# Antibody Fv replacements at the interface with a MerR family regulator

The starting design is an antibody Fv that sits against a largely helical surface of a MerR family DNA-binding transcriptional regulator from unclassified Bacillota.

Target, possibly a single domain: MRLHGPDEPVYTIGVAARLLGVNPQTLRQIEREGLLEPARTEANMRLYSQNDLMLLQRICFLVREEGVNLAGVKMILQIESKHGNTTIRYREVTQRVSRGARPDEGNGNS

Starting design: VH: QVQLVQSGAEVKKPGASVKVSCKAFGYTFTNHSIHWVRQAPGQGLEWVGWIRPNNGKTNYAQKFQGRVTMTRDTSISTAYMELSRLRSDDTAVYYCARLDLRTAGLDIWGQGTMVTVSS VL: DIQMTQSPSSVSASVGDRVTIACRASESIVGALNWYQQRPGKAPQLLIYAAMKLQSGVPSRFSGSGSGTDFTLTINSLQPEDFATYYCQQWHTSPPTFGGGTKLEIK

In silico complex, binder last:
């Protein structure tokens, strides 16, 4: 039985990270990339809803299981928003990130 | 029409190896991971592993580690699964299936390849 | 590994019935649960993803619900083509794992 609505922000960053199997820094990085912006208390504490957790789980799946970096995830979400069920190519996403020429471009080695 | 077409049934003796093929049609082969799932007669589904066709990276279920090799040939849009040192409890239908990144689900399945291991 | 437990293992029902199938994860998978339908002699087909979202082409009589560890698949107004085996599958963490299946038989 659920005690709150699916959009009600109730989970702290520590709880959300534990449920998703990631550390809180990963959730902060996801926010910095503009992929999900949690609600804030007056004390500026992050709170996530159940629907936020569902989106975060999908983001974490793409990163952890498919090796897509956060820039690629952003691209995937933007394409789905605009065109619906569009298939995303690994090659296209990988090449876009690699052209960034960053010192940590090898972080997609998983 | 999007589909995966697998090689035909195989009958093998214990100790042999089998290599099953899975050819993709109607979509860009390198855009999706290929999973292998097997089903022994009258039993449920058992995940064997996956391969990423774009770079050849694999991940195998621990039960099959050391006996399974997954490969692909991107020039003919084909994935392969080879299982070695076969034993009678490897008798199963072996499916290949495509992962859809949007759903995180296996949205297209091959027809299955029956592999029978008998003395 | 996350274990997926389905119940019942089989159910006998008539056309027009409402059927509910349960799937329980050994630990929270948030909502990373898929349902597959496998008709006799055929490959499985993706039915529901993300616990409750219908795959393209799946009739609206199918619905999924749940989050965390407890999930259900419901078939409203059972049709003859729905007699099949149903599998849940998690992919919250590797390895992906399937439930043992629920066989739906015509009464």

All structures and binding outcomes described here come from computation, not measurement. Residues are numbered sequentially along each chain.

Heavy-chain Ser33 and Arg52 hydrogen-bond to target Glu66 and the Glu65 backbone, respectively, while heavy-chain Leu101 lies against target Leu62, Glu66 and Tyr90. Heavy-chain Ala104 and light-chain Trp91 both meet target Phe61, and the first light-chain binding loop covers target Leu53, Met54 and Gln57. This design is the first incumbent, the best so far, on which replacements are made and against which they are judged.

## Round 1

Light-chain p.Val30Trp and p.Trp91Lys together are predicted to be strongly deleterious. In the incumbent, light-chain Val30 rests against target Leu53, Met54 and Gln57, and Trp91 against target Phe61 and Glu65. The variant cannot be placed reliably. Crowding at position 30 and loss of aromatic packing at position 91 are both plausible causes.

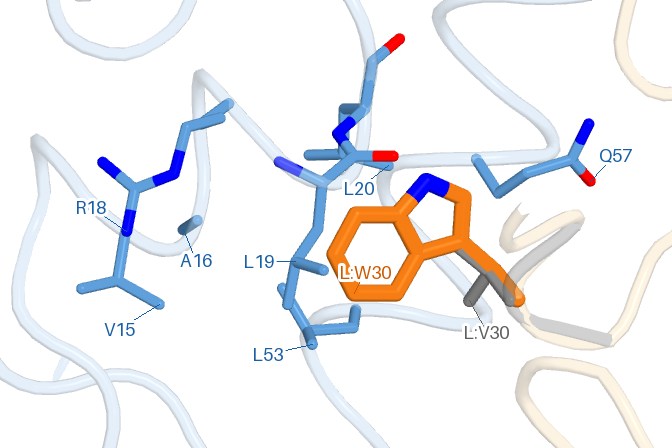
Light-chain p.Val30Trp, laid onto the incumbent's pose, shows the old side chain in gray, the new in orange, and target residues including Leu19, Leu53 and Gln57 in blue. Throughout, dashed lines are the polar contacts of just the one model drawn; the text goes by what most predictions agree on, which may be fewer bonds.

## Round 2

With heavy-chain p.Asn54Val and light-chain p.Ala32Thr, predicted affinity decreases. Heavy-chain Asn54 lies against target Tyr90, whereas valine only grazes target Arg91 and Ser110. Light-chain Thr32 retains little of alanine's contact with target Gln57. The Fv shifts, forming hydrogen bonds elsewhere but losing those between light-chain Ser94 and target Glu65, apparently an unfavorable exchange.

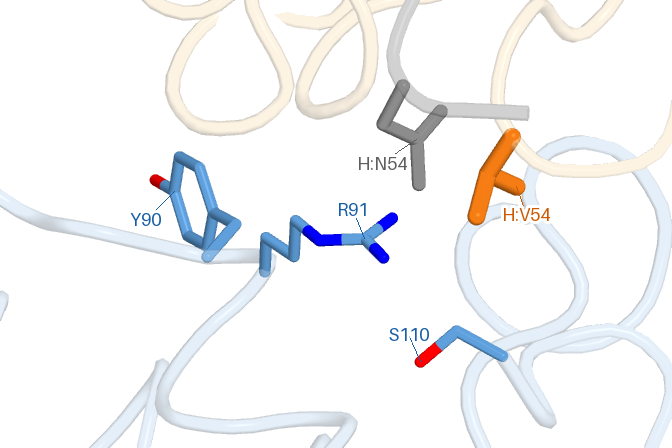
Heavy-chain p.Asn54Val is shown with target Tyr90, Arg91 and Ser110.

## Round 3

Heavy-chain p.Ser33Val alone gives a much poorer predicted binder. The serine hydroxyl hydrogen-bonds to target Glu66, and with valine no dependable pose emerges. A branched, nonpolar side chain cannot donate that bond and probably fits badly beside the carboxylate.

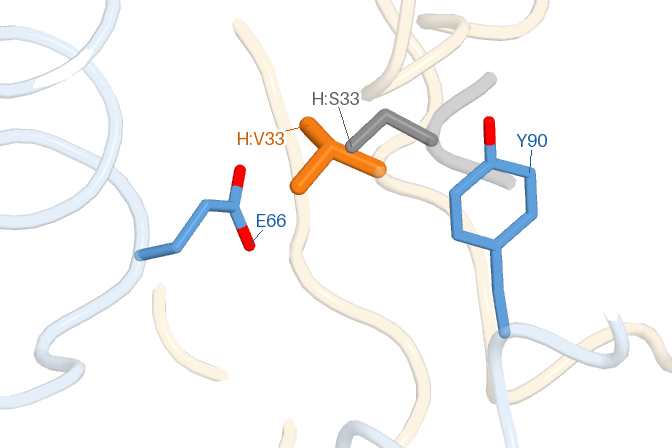
Heavy-chain p.Ser33Val appears with target Glu66 and Tyr90.

## Round 4

A variant carrying heavy-chain p.Ser33Met and p.Arg52Leu is far less likely to bind, by the model. The original side chains hydrogen-bond to target Glu66 and the Glu65 backbone. The variant's placement is uncertain, but two hydrophobic substitutes would presumably leave this acidic patch short of polar partners.

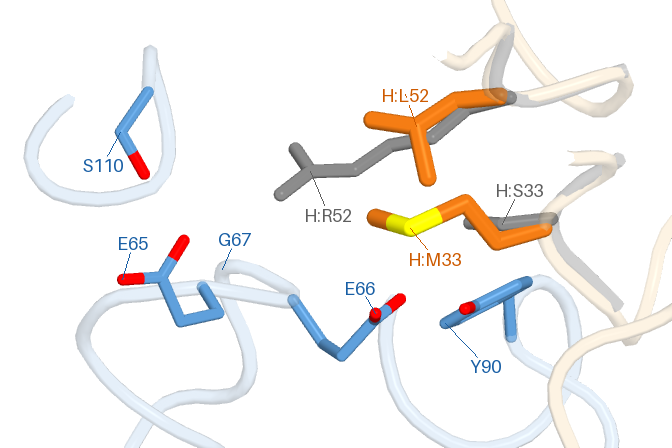
Heavy-chain p.Ser33Met and p.Arg52Leu are overlaid on the incumbent's pose, with target Glu65, Glu66 and Tyr90.

## Round 5

Heavy-chain p.Asn31Asp is predicted to be beneficial, and the variant becomes the incumbent. Aspartate keeps asparagine's contact with target Arg89 and adds a salt bridge to target Arg91. A negative charge near two arginines probably explains its advantage over asparagine in this pose. Elsewhere, heavy-chain Leu101 reaches target Ile88, and heavy-chain Arg102 trades contact with target Glu80 for a hydrogen bond to the target Asn85 backbone.

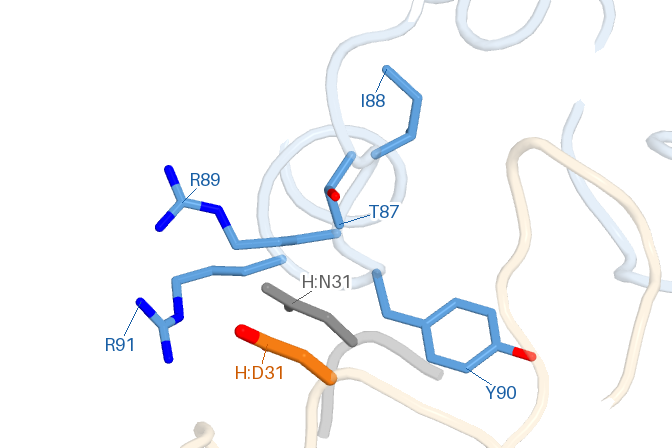
Heavy-chain p.Asn31Asp is drawn with target Thr87 through Arg91.

## Round 6

Combining heavy-chain p.Ser33Tyr and p.Arg102Ser decreases predicted affinity sharply. In this incumbent, heavy-chain Ser33 hydrogen-bonds to target Tyr90, and Arg102 to target Arg58 and Asn85. No trustworthy arrangement is found for the variant. Tyrosine may be too large for its site, and serine too short to reach target Asn85, but the effects cannot be separated.

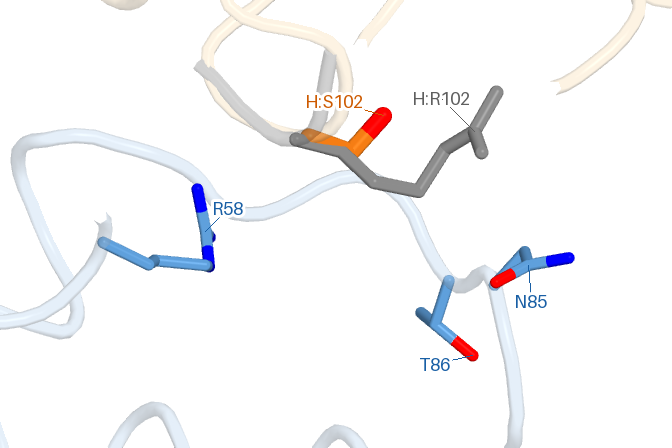
Heavy-chain p.Arg102Ser is superimposed on the incumbent's pose, with target Arg58, Asn85 and Thr86.

## Round 7

The heavy-chain reversion p.Asp31Asn, paired with light-chain p.Thr93Ser, yields a poorer predicted binder. The restored asparagine makes no lasting contact, so the salt bridge to target Arg91 disappears. Light-chain position 93 only brushes target Glu65 with either side chain. Read alongside round 5, this suggests that the lost charge is the main cost.

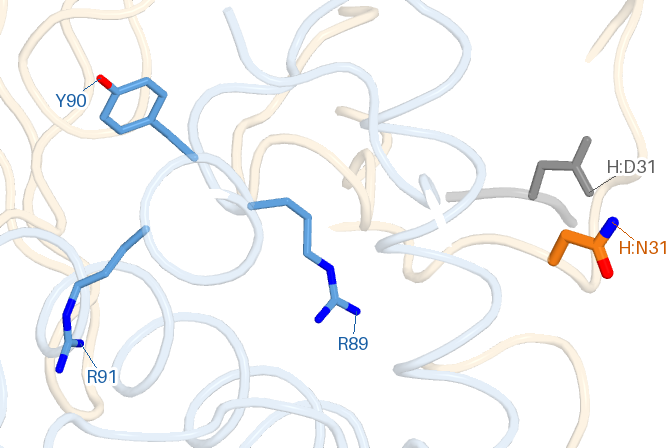
Heavy-chain p.Asp31Asn is shown with target Arg89, Tyr90 and Arg91.

## Round 8

Light-chain p.Gly31Phe and p.Pro96Arg give a much better predicted binder, and both are carried forward. Where glycine hardly reaches target Met54, phenylalanine lies against target Gln50 and Met54, and its backbone hydrogen-bonds to target Gln57. Proline has no stable contact, and arginine only skims target Phe61.

The Fv also moves: heavy-chain Trp50 gains a hydrogen bond to target Glu65, and heavy-chain Ser33 switches from target Tyr90 back to Glu66, although heavy-chain Arg52 loses its salt bridge there. The added aromatic surface may contribute, but neither replacement is tested alone.

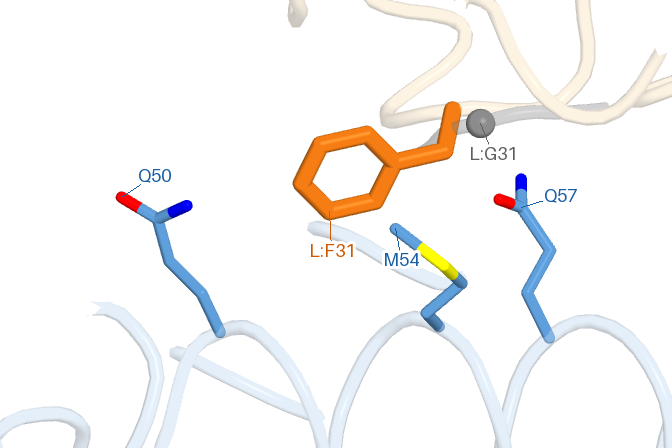
Light-chain p.Gly31Phe appears with target Gln50, Met54 and Gln57.

## Round 9

Heavy-chain p.Thr30Trp with light-chain p.Trp91Met is predicted to be highly deleterious. The threonine is peripheral, just touching target Arg91, whereas light-chain Trp91 sits against target Gln57 and Phe61. The variant has no well-defined binding mode. As in round 1, removing the broad indole ring may be costly, though a newly introduced tryptophan again clouds the comparison.

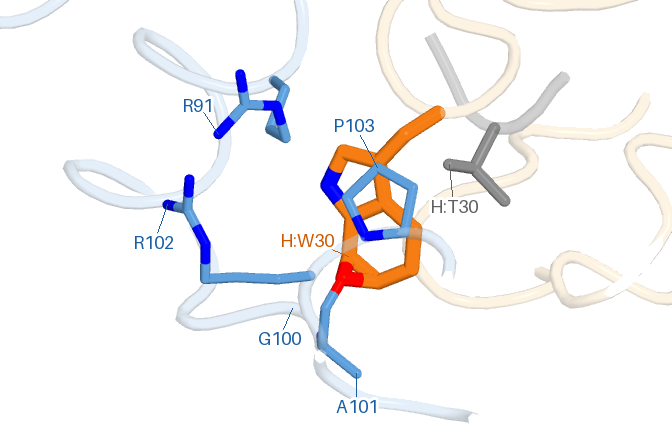
Heavy-chain p.Thr30Trp is drawn with target Arg91 and Gly100 through Pro103.

## Round 10

Heavy-chain p.Leu101Asp and light-chain p.Ser94Gly make the Fv far less likely to bind, by the model. The leucine nestles against target Leu62, Glu66 and Tyr90, while the serine has only marginal contact with target Glu65. No reliable complex is obtained. Aspartate would bring negative charge beside target Glu66 in a partly hydrophobic site, a plausible penalty, and glycine may loosen the light-chain loop.

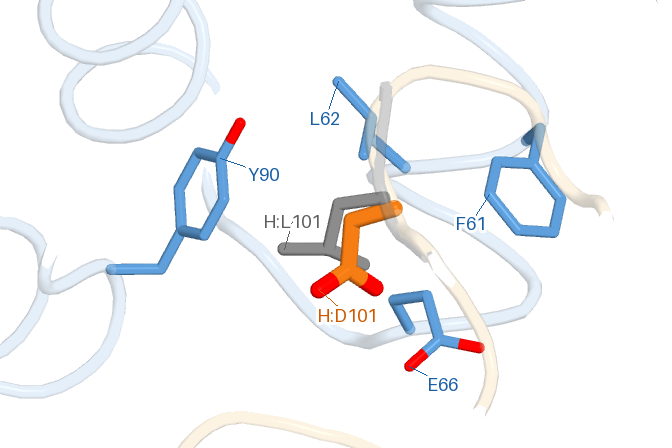
Heavy-chain p.Leu101Asp is laid onto the incumbent's pose, with target Phe61, Leu62, Glu66 and Tyr90.

## Round 11

With heavy-chain p.Asn59His and p.Ala104Phe, predicted affinity decreases greatly. The asparagine scarcely meets target Glu65, but alanine's methyl group already lies against target Phe61. The variant's position is unresolved. A phenyl ring may not fit where a methyl does, although the histidine could also contribute.

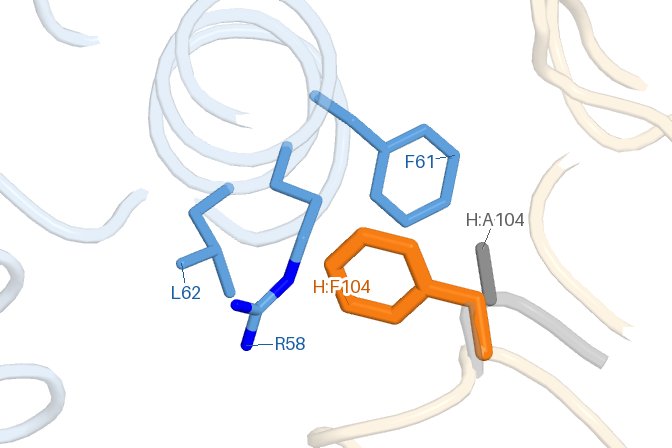
Heavy-chain p.Ala104Phe is shown with target Arg58, Phe61 and Leu62.

## Round 12

Heavy-chain p.Asp31Gly and p.Leu99Val increase predicted affinity, and both enter the incumbent. Aspartate's contacts with target Arg89, Tyr90 and Arg91 give way to glycine's faint ones with target Glu66 and Thr94. Valine keeps leucine's contact with target Phe61 but leaves target Glu66.

In the shifted pose, new hydrogen bonds join the heavy-chain Ser33 backbone to target Glu66, heavy-chain His35 to target Glu65, and heavy-chain Arg52 to the target Arg64 backbone. Heavy-chain Trp50 loses its bond to target Glu65. The smaller residues may jointly let the Fv settle around the glutamates, outweighing what aspartate offers.

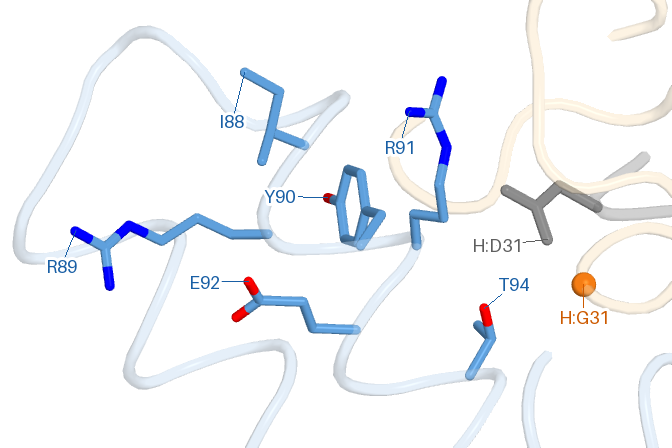
Heavy-chain p.Asp31Gly appears with target Arg89, Tyr90, Arg91 and Thr94.

## Round 13

Heavy-chain p.Leu101Arg is predicted to be neutral, so the incumbent keeps leucine. Arginine preserves the backbone hydrogen bond to target Arg58 and the packing against target Leu62 and Glu66. It loses contact with target Tyr90 but forms a salt bridge with target Glu66. Its long aliphatic stem seems to stand in for leucine, with gain and loss roughly cancelling.

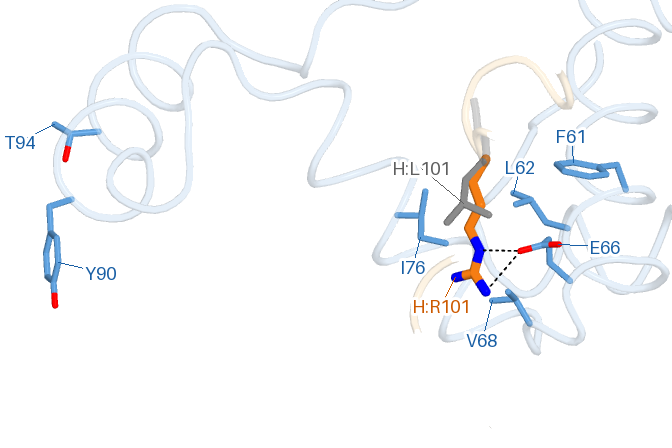
Heavy-chain p.Leu101Arg is drawn with target residues including Leu62, Glu66 and Tyr90.

## Round 14

Together, heavy-chain p.Ser33Arg and p.Leu101His produce a far poorer predicted binder. Arginine replaces serine's hydrogen bonds to target Glu66 with salt bridges to target Glu65 and Glu66. Histidine keeps contact with target Arg58 and Tyr90 but exchanges target Leu62 and Glu66 for Ile88. The Fv shifts, losing the contacts of heavy-chain His35 and Trp50 with target Glu65 and the bond from heavy-chain Arg52 to target Arg64. Complementary charge apparently cannot repay the disruption.

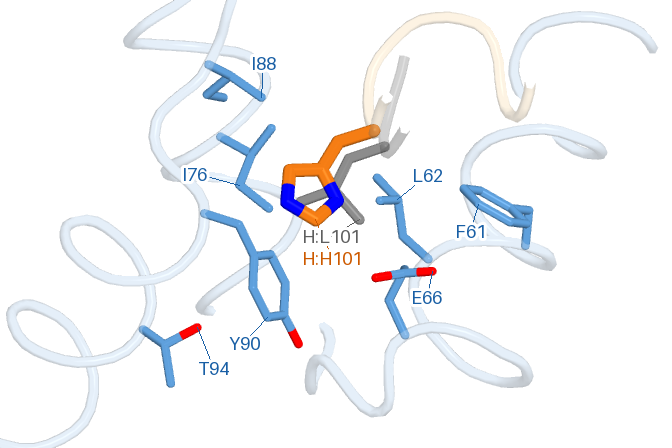
Heavy-chain p.Leu101His is shown with target Leu62, Glu66, Ile88 and Tyr90.

## Round 15

On its own, heavy-chain p.Ser33His is predicted to be strongly deleterious. Histidine presses against target Glu65 and Glu66 and hydrogen-bonds to the Glu65 backbone, but serine's bonds to target Glu66 are gone. Heavy-chain Arg52 also loses its packing on that glutamate. Polarity alone seems insufficient: every substitute tried here is larger than serine, suggesting that size matters too.

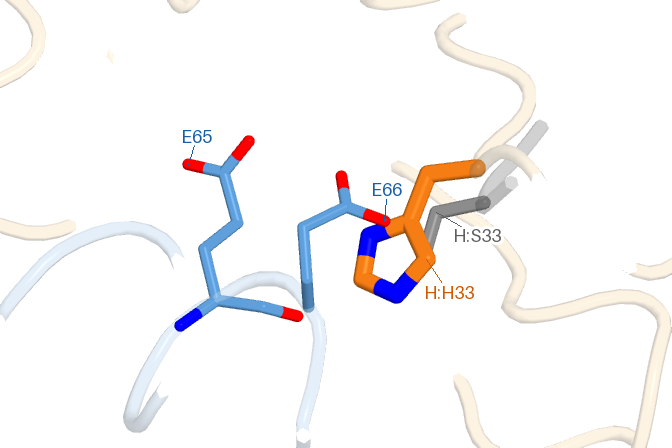
Heavy-chain p.Ser33His appears with target Glu65 and Glu66.

## Round 16

With heavy-chain p.Asn55Glu and light-chain p.Phe31Thr, the Fv is less likely to bind, by the model. Heavy-chain position 55 has no persistent target contact in either form. Light-chain Thr31 retains contact with target Met54 and the backbone bond to target Gln57, but loses target Gln50. Reduced coverage may explain the decline, although a longer-range effect of the added charge remains possible.

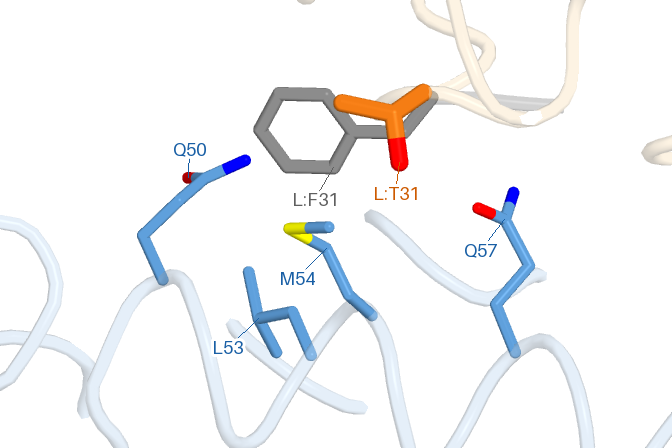
Light-chain p.Phe31Thr is drawn with target Gln50, Leu53, Met54 and Gln57.

## Final design

The round 12 incumbent is the best overall and a much better predicted binder than the start, with a confidently modelled interface. Relative to the start, it carries heavy-chain p.Asn31Gly and p.Leu99Val and light-chain p.Gly31Phe and p.Pro96Arg.

Final sequence: VH: QVQLVQSGAEVKKPGASVKVSCKAFGYTFTGHSIHWVRQAPGQGLEWVGWIRPNNGKTNYAQKFQGRVTMTRDTSISTAYMELSRLRSDDTAVYYCARVDLRTAGLDIWGQGTMVTVSS VL: DIQMTQSPSSVSASVGDRVTIACRASESIVFALNWYQQRPGKAPQLLIYAAMKLQSGVPSRFSGSGSGTDFTLTINSLQPEDFATYYCQQWHTSPRTFGGGTKLEIK

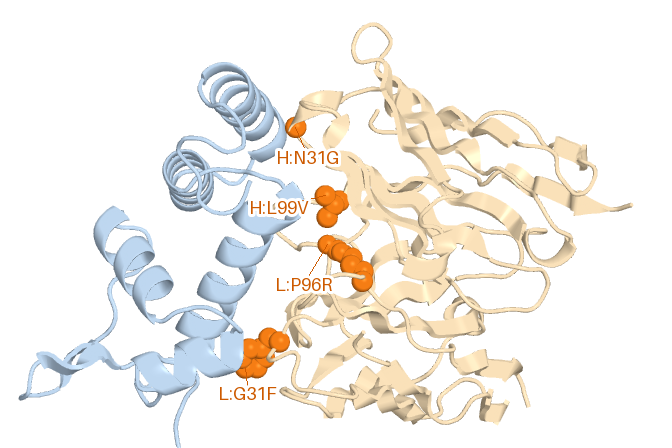
The final complex shows the target in pale blue and the binder in pale orange, with side chains that differ from the start as orange spheres.

## What the target wants from a binder

The predictions favor closely fitted polar partners for target Glu65 and Glu66. Heavy-chain Ser33, small and able to donate a hydrogen bond, is the best-supported requirement. Heavy-chain His35, Trp50 and Arg52 surround the same patch, and light-chain Arg96 forms a salt bridge with target Glu65 in the final model. Small residues at heavy-chain positions 31 and 99 are favored as a pair.

Around target Phe61, the favored arrangement combines compact heavy-chain Val99 and Ala104 with aromatic light-chain Trp91. Heavy-chain position 101 accepts leucine or arginine, both offering aliphatic surface to target Leu62. Light-chain Phe31 covers target Gln50 and Met54, while its loop's backbone hydrogen-bonds to target Gln57.

The predictions argue most clearly against larger or nonpolar residues at heavy-chain position 33. Paired replacements also caution, less conclusively, against removing light-chain Trp91 or heavy-chain Arg52 and Arg102, placing an acid at heavy-chain position 101, or adding bulk at heavy-chain position 104 or light-chain position 30.